The target was a DUF177 domain-containing protein from unclassified Bacteroidota.

Target sequence: MDRLNKYSIPFAGLAKGSHQYEFDIDDKFFESFENSVIKKARVHIDLDFNKSETVLTLTFRMVGSLNLNCDRCLEDFDMPIDTTEIMLVKFGEPGVGETDDIIVISHSDSHVDIAQHIYDYLSLQVPMRVVHPDDESGNPTCDPEFIAKLNEVKEESPEGPVDPRWEALKKLGFNEN

Starting minibinder sequence: NEEEELELELEMYMEMVEEIEEELMPKFSLSQQRRFRAVKRRYRKYSKEYKDPEEAFEWFLREVERIMQ

In silico complex, binder last:
């Protein structure tokens, strides 16, 4: 994607040691990611790109806010973030020996593409249940009338049925043995 | 004994996540594999906040579907 070209970091001509990059993440970044749960953000990223003889070490410091939609009251709010992620890039057979913290690229590569990784790191900051944070007393900060209506309905006990979940897995193409 | 029931349910869903991983990873491209690891990492974080294990697993399934599209 053309909008993401600045996230392709050339390293072949870099001297060994640390190199600094800065990125400002806004709404245009997320337009490149289909169905992103993050629609608006103001995040500053400081990247320390360390080139050693056999490994690249990328340290991302991400500070700012994500604008999220509350699943409970449907109003937007800003969630502050301040997080650091470290990625190791090794050279070898792509895919071999990778973890969630380690990627492997070909010896013939000259660039590291970080856009998807930035998106994934920011997504890690999004709570599963996106709701306004509670206040210091533990009370919800959504519209009180809306919370009152929800509490009147909310008496159900979730069942943990295994069988319907297994049917969903089969829809994804799984075969159980 | 609600805590024991939740723990068992979380274990069940984590086993299902691992079965999905074993089935899909060989079929995924490198890009899809990397995205799947990111989704699985988020799922582990969410499951530690296990107020509703089914909701966390439903979220996981939706994210896996997005990878496959």
């Amino acid at each position: 994607m053309d909008r993401l070209n600045k996230y392709s970091i050339p390293f072949a001509g870099l001297a060994k040691g640390s190199h600094q990059y800065e990125f400002d993440i806004d709404d245009k970044f997320f337009e490149s990611f289909e169905n992103s749960v993050i629609k608006k953000a103001r995040v500053h990223i400081d990247l320390d790109f360390n080139k050693s003889e056999t490994v690249l070490t990328l340290t991302f410091r991400m500070v700012g806010s994500l604008n999220l939609n509350c699943d409970r009251c449907l109003e937007d709010f800003d969630m502050p973030i301040d997080t650091t992620e470290i990625m190791l890039v090794k050279f070898g057979e792509p895919g071999v020996g990778e973890t969630d913290d380690i990627i492997v690229i070909s010896h013939s590569d000259s660039h590291v593409d970080i856009a998807q990784h930035i998106y994934d790191y920011l997504s890690l900051q999004v709570p599963m249940r996106v709701v306004h944070p509670d206040d210091e007393s533990g009370n919800p900060t959504c519209d009180p009338e809306f919370i009152a209506k929800l509490n009147e309905v909310k008496e159900e006990s979730p069942e943990g049925p295994v069988d319907p979940r297994w049917e969903a897995l089969k829809k994804l193409g799984f075969n159980e043995n | 004994n609600e805590e024991e029931e939740l723990e068992l349910e979380l274990e069940m869903y984590m086993e299902m996540v691992e079965e999905i991983e074993e089935e899909l990873m060989p079929k995924f491209s490198l890009s899809q594999q990397r995205r799947f690891r990111a989704v699985k990492r988020r799922y582990r974080k969410y499951s530690k906040e296990y107020k509703d294990p089914e909701e966390a697993f439903e979220w996981f399934l939706r994210e896996v579907e997005r990878i496959m599209q």

All structures and effects on binding described here were computational predictions, not measurements.

The variant with aspartate in place of Glu9 and proline in place of Lys45 behaved, in prediction, as a severely compromised binder. Glu9 had made no lasting target contact, whereas Lys45, in the binder's second helix, had rested against target Leu124 and hydrogen-bonded to its backbone. The variant could not be placed reliably on the target. Proline lacks the amide hydrogen that a helix needs, making it the likelier cause, although the two mutations were not separated.

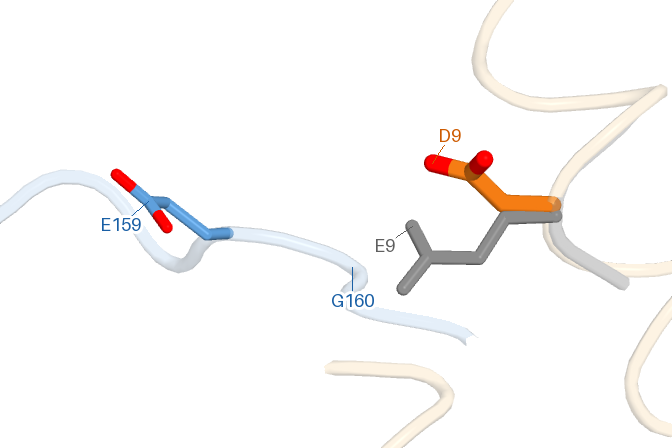
Aspartate in place of Glu9, overlaid on the earlier pose near target Glu159 and Gly160, with the old side chain gray, the new one orange and target residues blue. Dashes in these pictures mark polar contacts in a single prediction; the text counts only contacts that most of the models share.

Tyrosine in place of Leu30 probably impaired binding greatly relative to the starting sequence, which remained the working design. Leu30, in the second helix, had made a nonpolar contact with Pro94 in a target loop. With tyrosine, no dependable bound arrangement emerged, suggesting that this spot accommodated an aliphatic side chain more readily than a larger, hydroxyl-bearing ring.

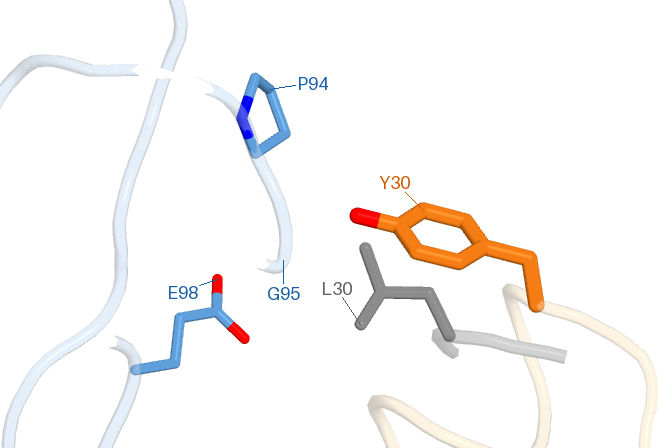
Tyrosine in place of Leu30, with target Pro94, Gly95 and Glu98.

Next came aspartate in place of Met16 and isoleucine in place of Tyr46. Relative to the working design, predicted affinity was lowered. Met16, in the first helix, had lain against target Arg165, Trp166 and Leu169, and Tyr46, in the second, against target Val126, Pro127 and Met128. The variant's position on the target was uncertain. Either a charge in a largely nonpolar contact or the loss of an aromatic surface could have been responsible.

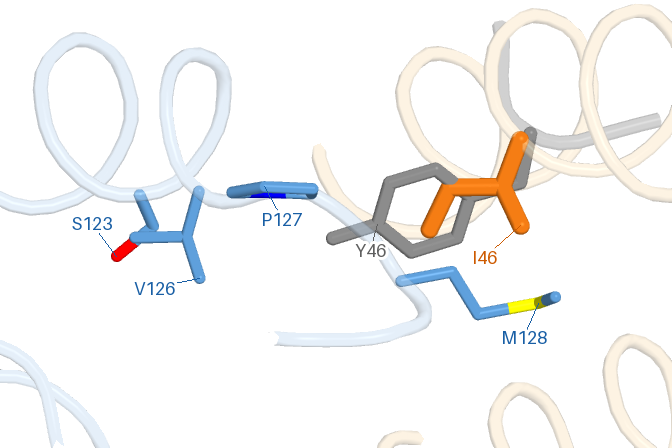
Isoleucine in place of Tyr46, overlaid on the earlier pose beside target Ser123, Val126, Pro127 and Met128.

For methionine in place of Glu23 together with leucine in place of Arg66, the prediction was enhanced binding. Met23, in the first helix, met target Phe174 as the glutamate had, while Leu66, in the third, only grazed target Asn35, against which the arginine had rested. Elsewhere, binder Arg44 gained a salt bridge to target Asp100. That bridge or a less polar partner for the phenylalanine may have helped, but neither mutation could be credited alone. Both were carried into the new working design.

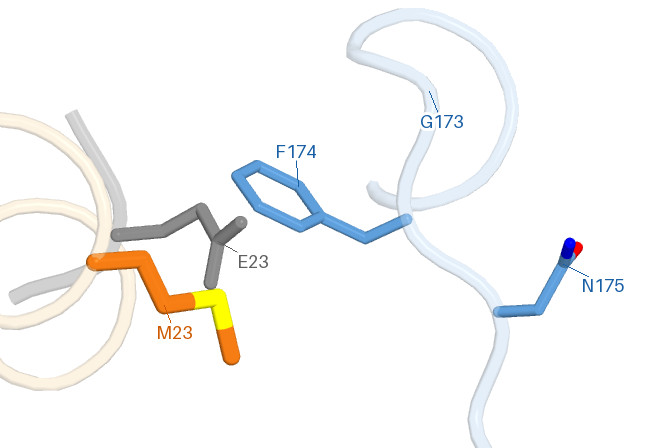
Methionine in place of Glu23, with target Gly173, Phe174 and Asn175.

With tyrosine in place of Ala38 and methionine in place of Leu66, affinity was estimated to be lower than that of the working design. Ala38, in the second helix, had sat against Asp120 of a target helix. The tyrosine reached target Asp120, Tyr121 and Leu124, hydrogen-bonding to the backbone of the first two, and Met66 settled against target Asn35. However, binder Arg37 lost its contact with target Asp100, and binder Arg42 and Tyr46 changed partners. The large ring may have disturbed its neighbors' fit, outweighing the added contacts.

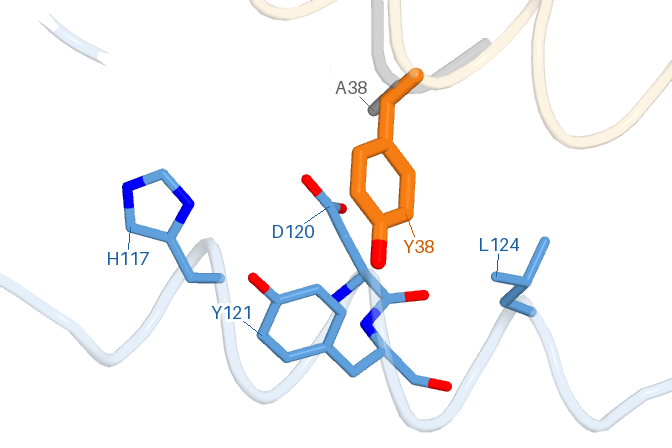
Tyrosine in place of Ala38, with target His117, Asp120, Tyr121 and Leu124.

When valine was put in place of both Leu24 and Arg41, binding was predicted to be much poorer. Leu24 had touched target Phe174 from the first helix. Arg41, midway along the second, had formed a salt bridge with target Glu85 and lain against target Leu124. No convincing complex was obtained for the variant. Valine offers neither arginine's charge nor its reach and is a weak helix former, so either mutation could have contributed.

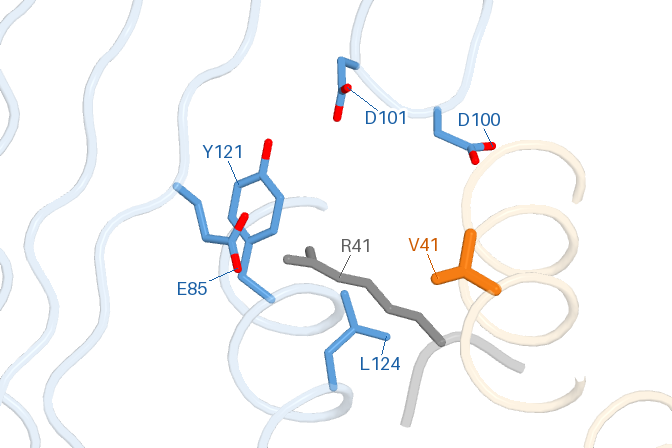
Valine in place of Arg41, with target Glu85, Asp100, Asp101, Tyr121 and Leu124.

The variant with valine in place of Ala56 behaved, in prediction, as a greatly improved binder. Both residues contacted target Met128 from the third helix, and valine's extra methyl groups plausibly filled the space beside that flexible, nonpolar side chain more snugly. Binder Leu24, Leu61 and Val64 meanwhile lost their respective contacts with target Phe174, Ala168 and Leu172, suggesting that these contacts near the target's C terminus were dispensable. This variant became the working design.

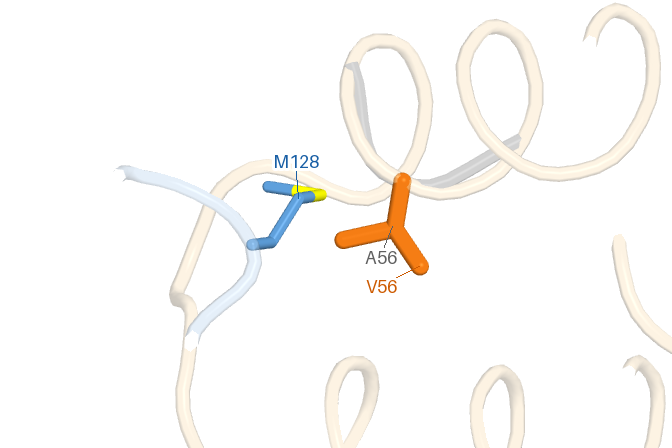
Valine in place of Ala56 beside target Met128, with the old binder overlaid on the new pose.

Proline in place of Arg41 probably weakened binding severely. The salt bridge to target Glu85 disappeared, and the proline only brushed target Asp100 and Leu124. The binder shifted, so that its Leu30 left target Pro94 and its Arg34 lost its bonds to target Glu98 and Val104. New contacts elsewhere evidently did not compensate. Loss of the charge pair and distortion of the second helix were both plausible causes.

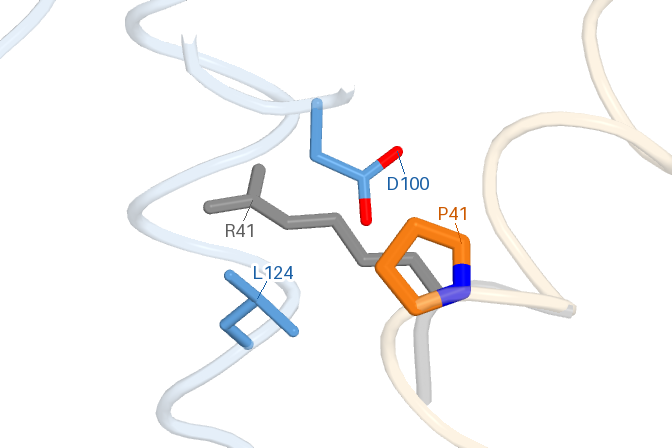
Proline in place of Arg41 near target Asp100 and Leu124, with the old binder overlaid on the new pose.

Another variant carried serine in place of Lys45 and leucine in place of Tyr50. Relative to the working design, its computed affinity was sharply lowered. The short serine scarcely reached target Leu124 and lost lysine's hydrogen bond to that backbone. Tyr50, in a binder loop, had lain against target Met128 and Arg129 and hydrogen-bonded to the backbone of both, whereas leucine kept only a nonpolar contact with the methionine. Binder Val56 also lost touch with target Met128. Together, the losses suggested that side chains able to bond to this stretch of target backbone were valuable.

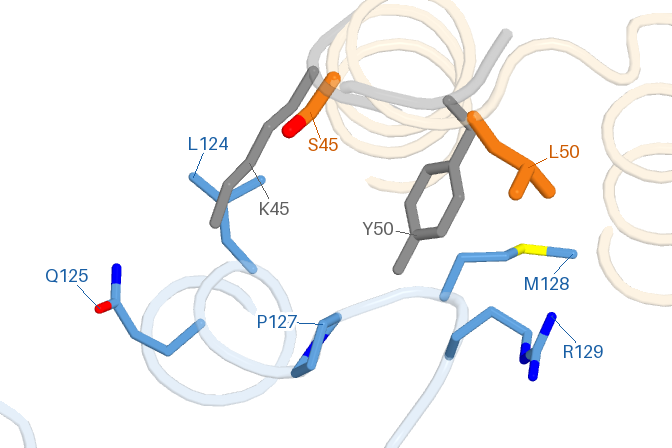
Leucine in place of Tyr50 and serine in place of Lys45, with target Leu124, Gln125, Pro127, Met128 and Arg129.

For alanine in place of Tyr46, the prediction was greatly reduced binding. The tyrosine had covered target Pro127 and Met128 and hydrogen-bonded to the backbone of target Val126, while alanine made no persistent contact. This single mutation pointed to the tyrosine as an anchor, its ring suiting the loop's nonpolar side chains and its hydroxyl the polar backbone.

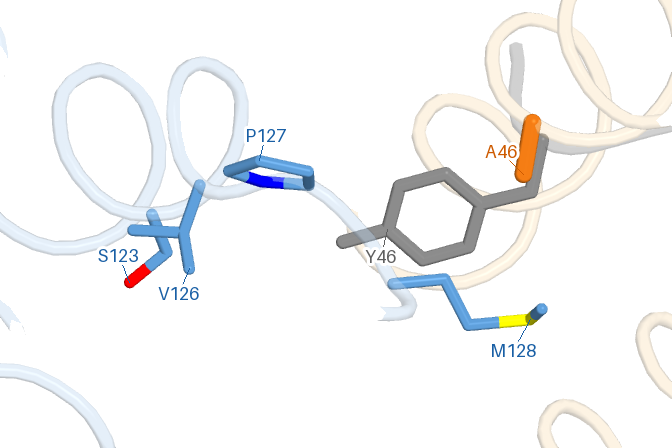
Alanine in place of Tyr46, with target Ser123, Val126, Pro127 and Met128.

With histidine in place of Arg37 and tryptophan in place of Val56, affinity was estimated to be far below that of the working design. Arg37 had extended from the second helix along target Glu98, Thr99 and Asp100, forming a salt bridge with the glutamate. The variant had no well-defined binding geometry. Histidine, shorter and mostly neutral, may have matched that acidic loop poorly, and tryptophan may have been too large beside target Met128.

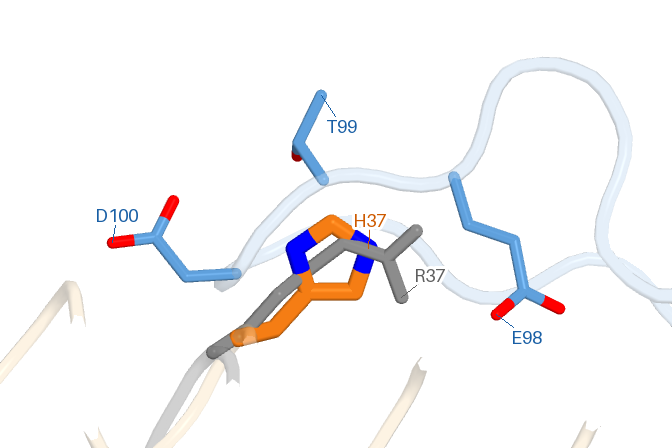
Histidine in place of Arg37, with target Glu98, Thr99 and Asp100.

When serine was put in place of Arg35 and threonine in place of Gln69, binding was expected to be comparable. Binder Arg35 had only skimmed target Gln116, and the binder's terminal Gln69 had similarly skimmed target Asn35. Neither replacement held a steady contact, so these marginal interactions seemed to contribute little. The mutations were not kept.

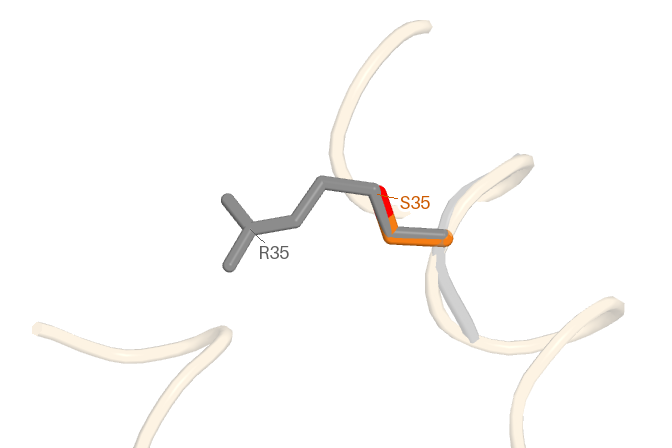
Serine in place of Arg35, with the old binder overlaid on the new pose and no target residue near enough to draw.

The variant with isoleucine in place of Arg34 and threonine in place of Val56 behaved as a compromised binder in the calculations. Arg34, in the second helix, had paired with target Glu98, rested on target Ile103 and hydrogen-bonded to the backbone of target Val104. Isoleucine merely grazed target Gln116. Binder Arg37 and Leu30 also lost their holds on target Glu98 and Pro94, although binder Arg41 gained a salt bridge to target Asp101. Thr56 still met target Met128, which made the missing arginine the more visible explanation, but threonine's polarity could also have carried a cost.

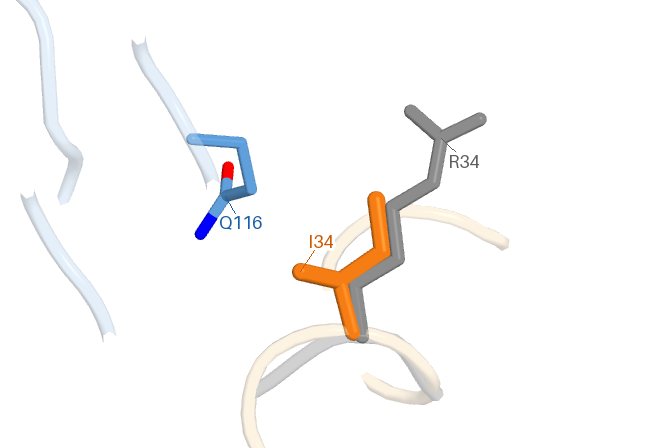
Isoleucine in place of Arg34 near target Gln116, with the old binder overlaid on the new pose.

Leucine in place of Glu5 probably made no appreciable difference to binding. Neither residue engaged the target from this site early in the first helix, so the added nonpolar surface apparently had no partner. The working design was unchanged.

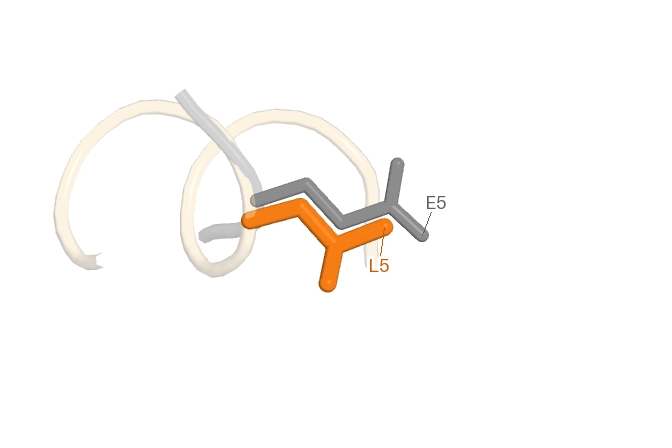
Leucine in place of Glu5, with no target residue near enough to draw.

Isoleucine in place of Arg34 was then combined with tyrosine in place of Arg42. Relative to the working design, predicted affinity was greatly lowered. Binder Arg34 had linked target Glu98, Ile103 and Val104, while Arg42, further along the same helix, had lain against target Ser123 and Leu124 and bonded to the serine's backbone. No trustworthy placement was found for the variant. A rigid ring at position 42 may have compounded the loss of Arg34, though the tyrosine was not tested alone.

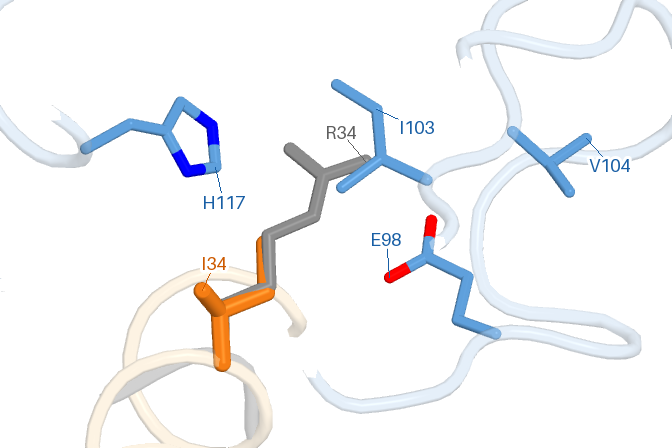
Isoleucine in place of Arg34, overlaid on the earlier pose beside target Glu98, Ile103, Val104 and His117.

For valine in place of Glu2, the prediction was essentially unchanged binding. This position near the binder's N terminus had no stable target contact with either side chain, consistent with its having little role in recognition. The mutation was not carried forward.

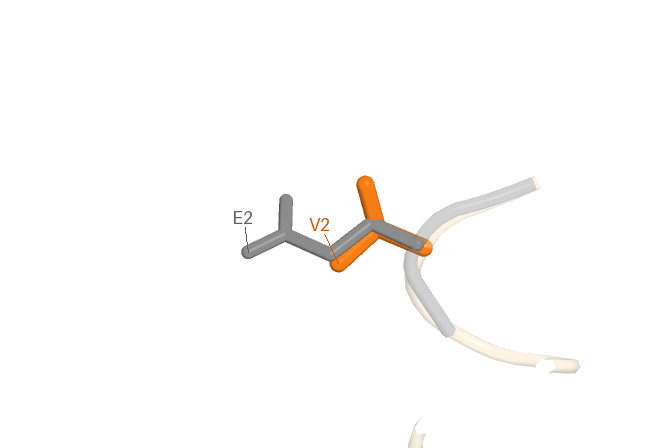
Valine in place of Glu2, with the old binder overlaid on the new pose and no target residue near enough to draw.

With glutamine in place of Arg42 and phenylalanine in place of Trp59, affinity was estimated to be close to that of the working design. Glutamine gave up the hydrogen bond to target Ser123 but stayed against target Leu124, and phenylalanine preserved the third helix's aromatic contact with target Met128. Neither the charge at position 42 nor the larger ring at position 59 appeared essential. The variant was not adopted.

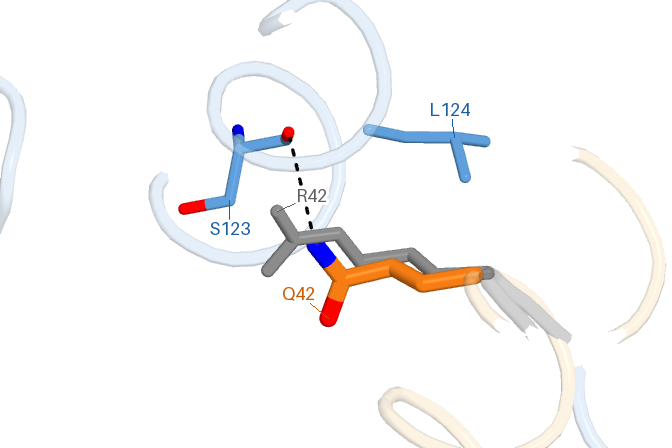
Glutamine in place of Arg42 beside target Ser123 and Leu124, with the old binder overlaid on the new pose.

The best design overall carried methionine in place of Glu23, valine in place of Ala56 and leucine in place of Arg66. It was predicted to bind far better than the starting design, through a confidently modelled interface.

Final minibinder sequence: NEEEELELELEMYMEMVEEIEEMLMPKFSLSQQRRFRAVKRRYRKYSKEYKDPEEVFEWFLREVELIMQ

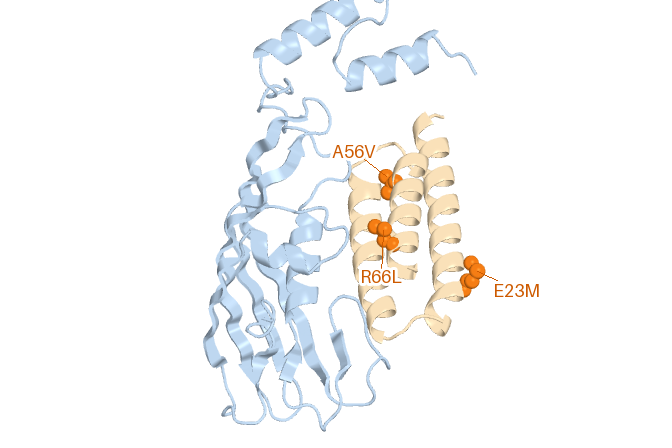
The final complex, with the target pale blue, the binder pale orange and the side chains that differ from the start as orange spheres.

Taken together, the predictions favored a binder whose second helix presented long, basic side chains to the target's acidic residues: Arg34 and Arg37 to target Glu98, Arg41 to target Glu85, and Arg44 to target Asp100. Along the same helix, they favored leucine at position 30 against target Pro94 and, on the evidence of paired mutations, a small residue at position 38 and a long hydrogen-bond donor at position 45. The target loop from Val126 to Arg129 was best served by binder tyrosines at positions 46 and 50, which combined ring packing with bonds to its backbone. Target Met128 was further enclosed by a compact, nonpolar valine at binder position 56 and an aromatic ring at position 59, while binder Glu55 paired with target Arg129.

The predictions disfavored proline in the second helix, tyrosine at position 30 and truncation of Tyr46, as well as variants that removed Arg34, Arg37 or Arg41 or put a large ring at position 38 or 56. The mutations tried at the binder's peripheral positions 2, 5, 35 and 69 were tolerated but brought no predicted gain.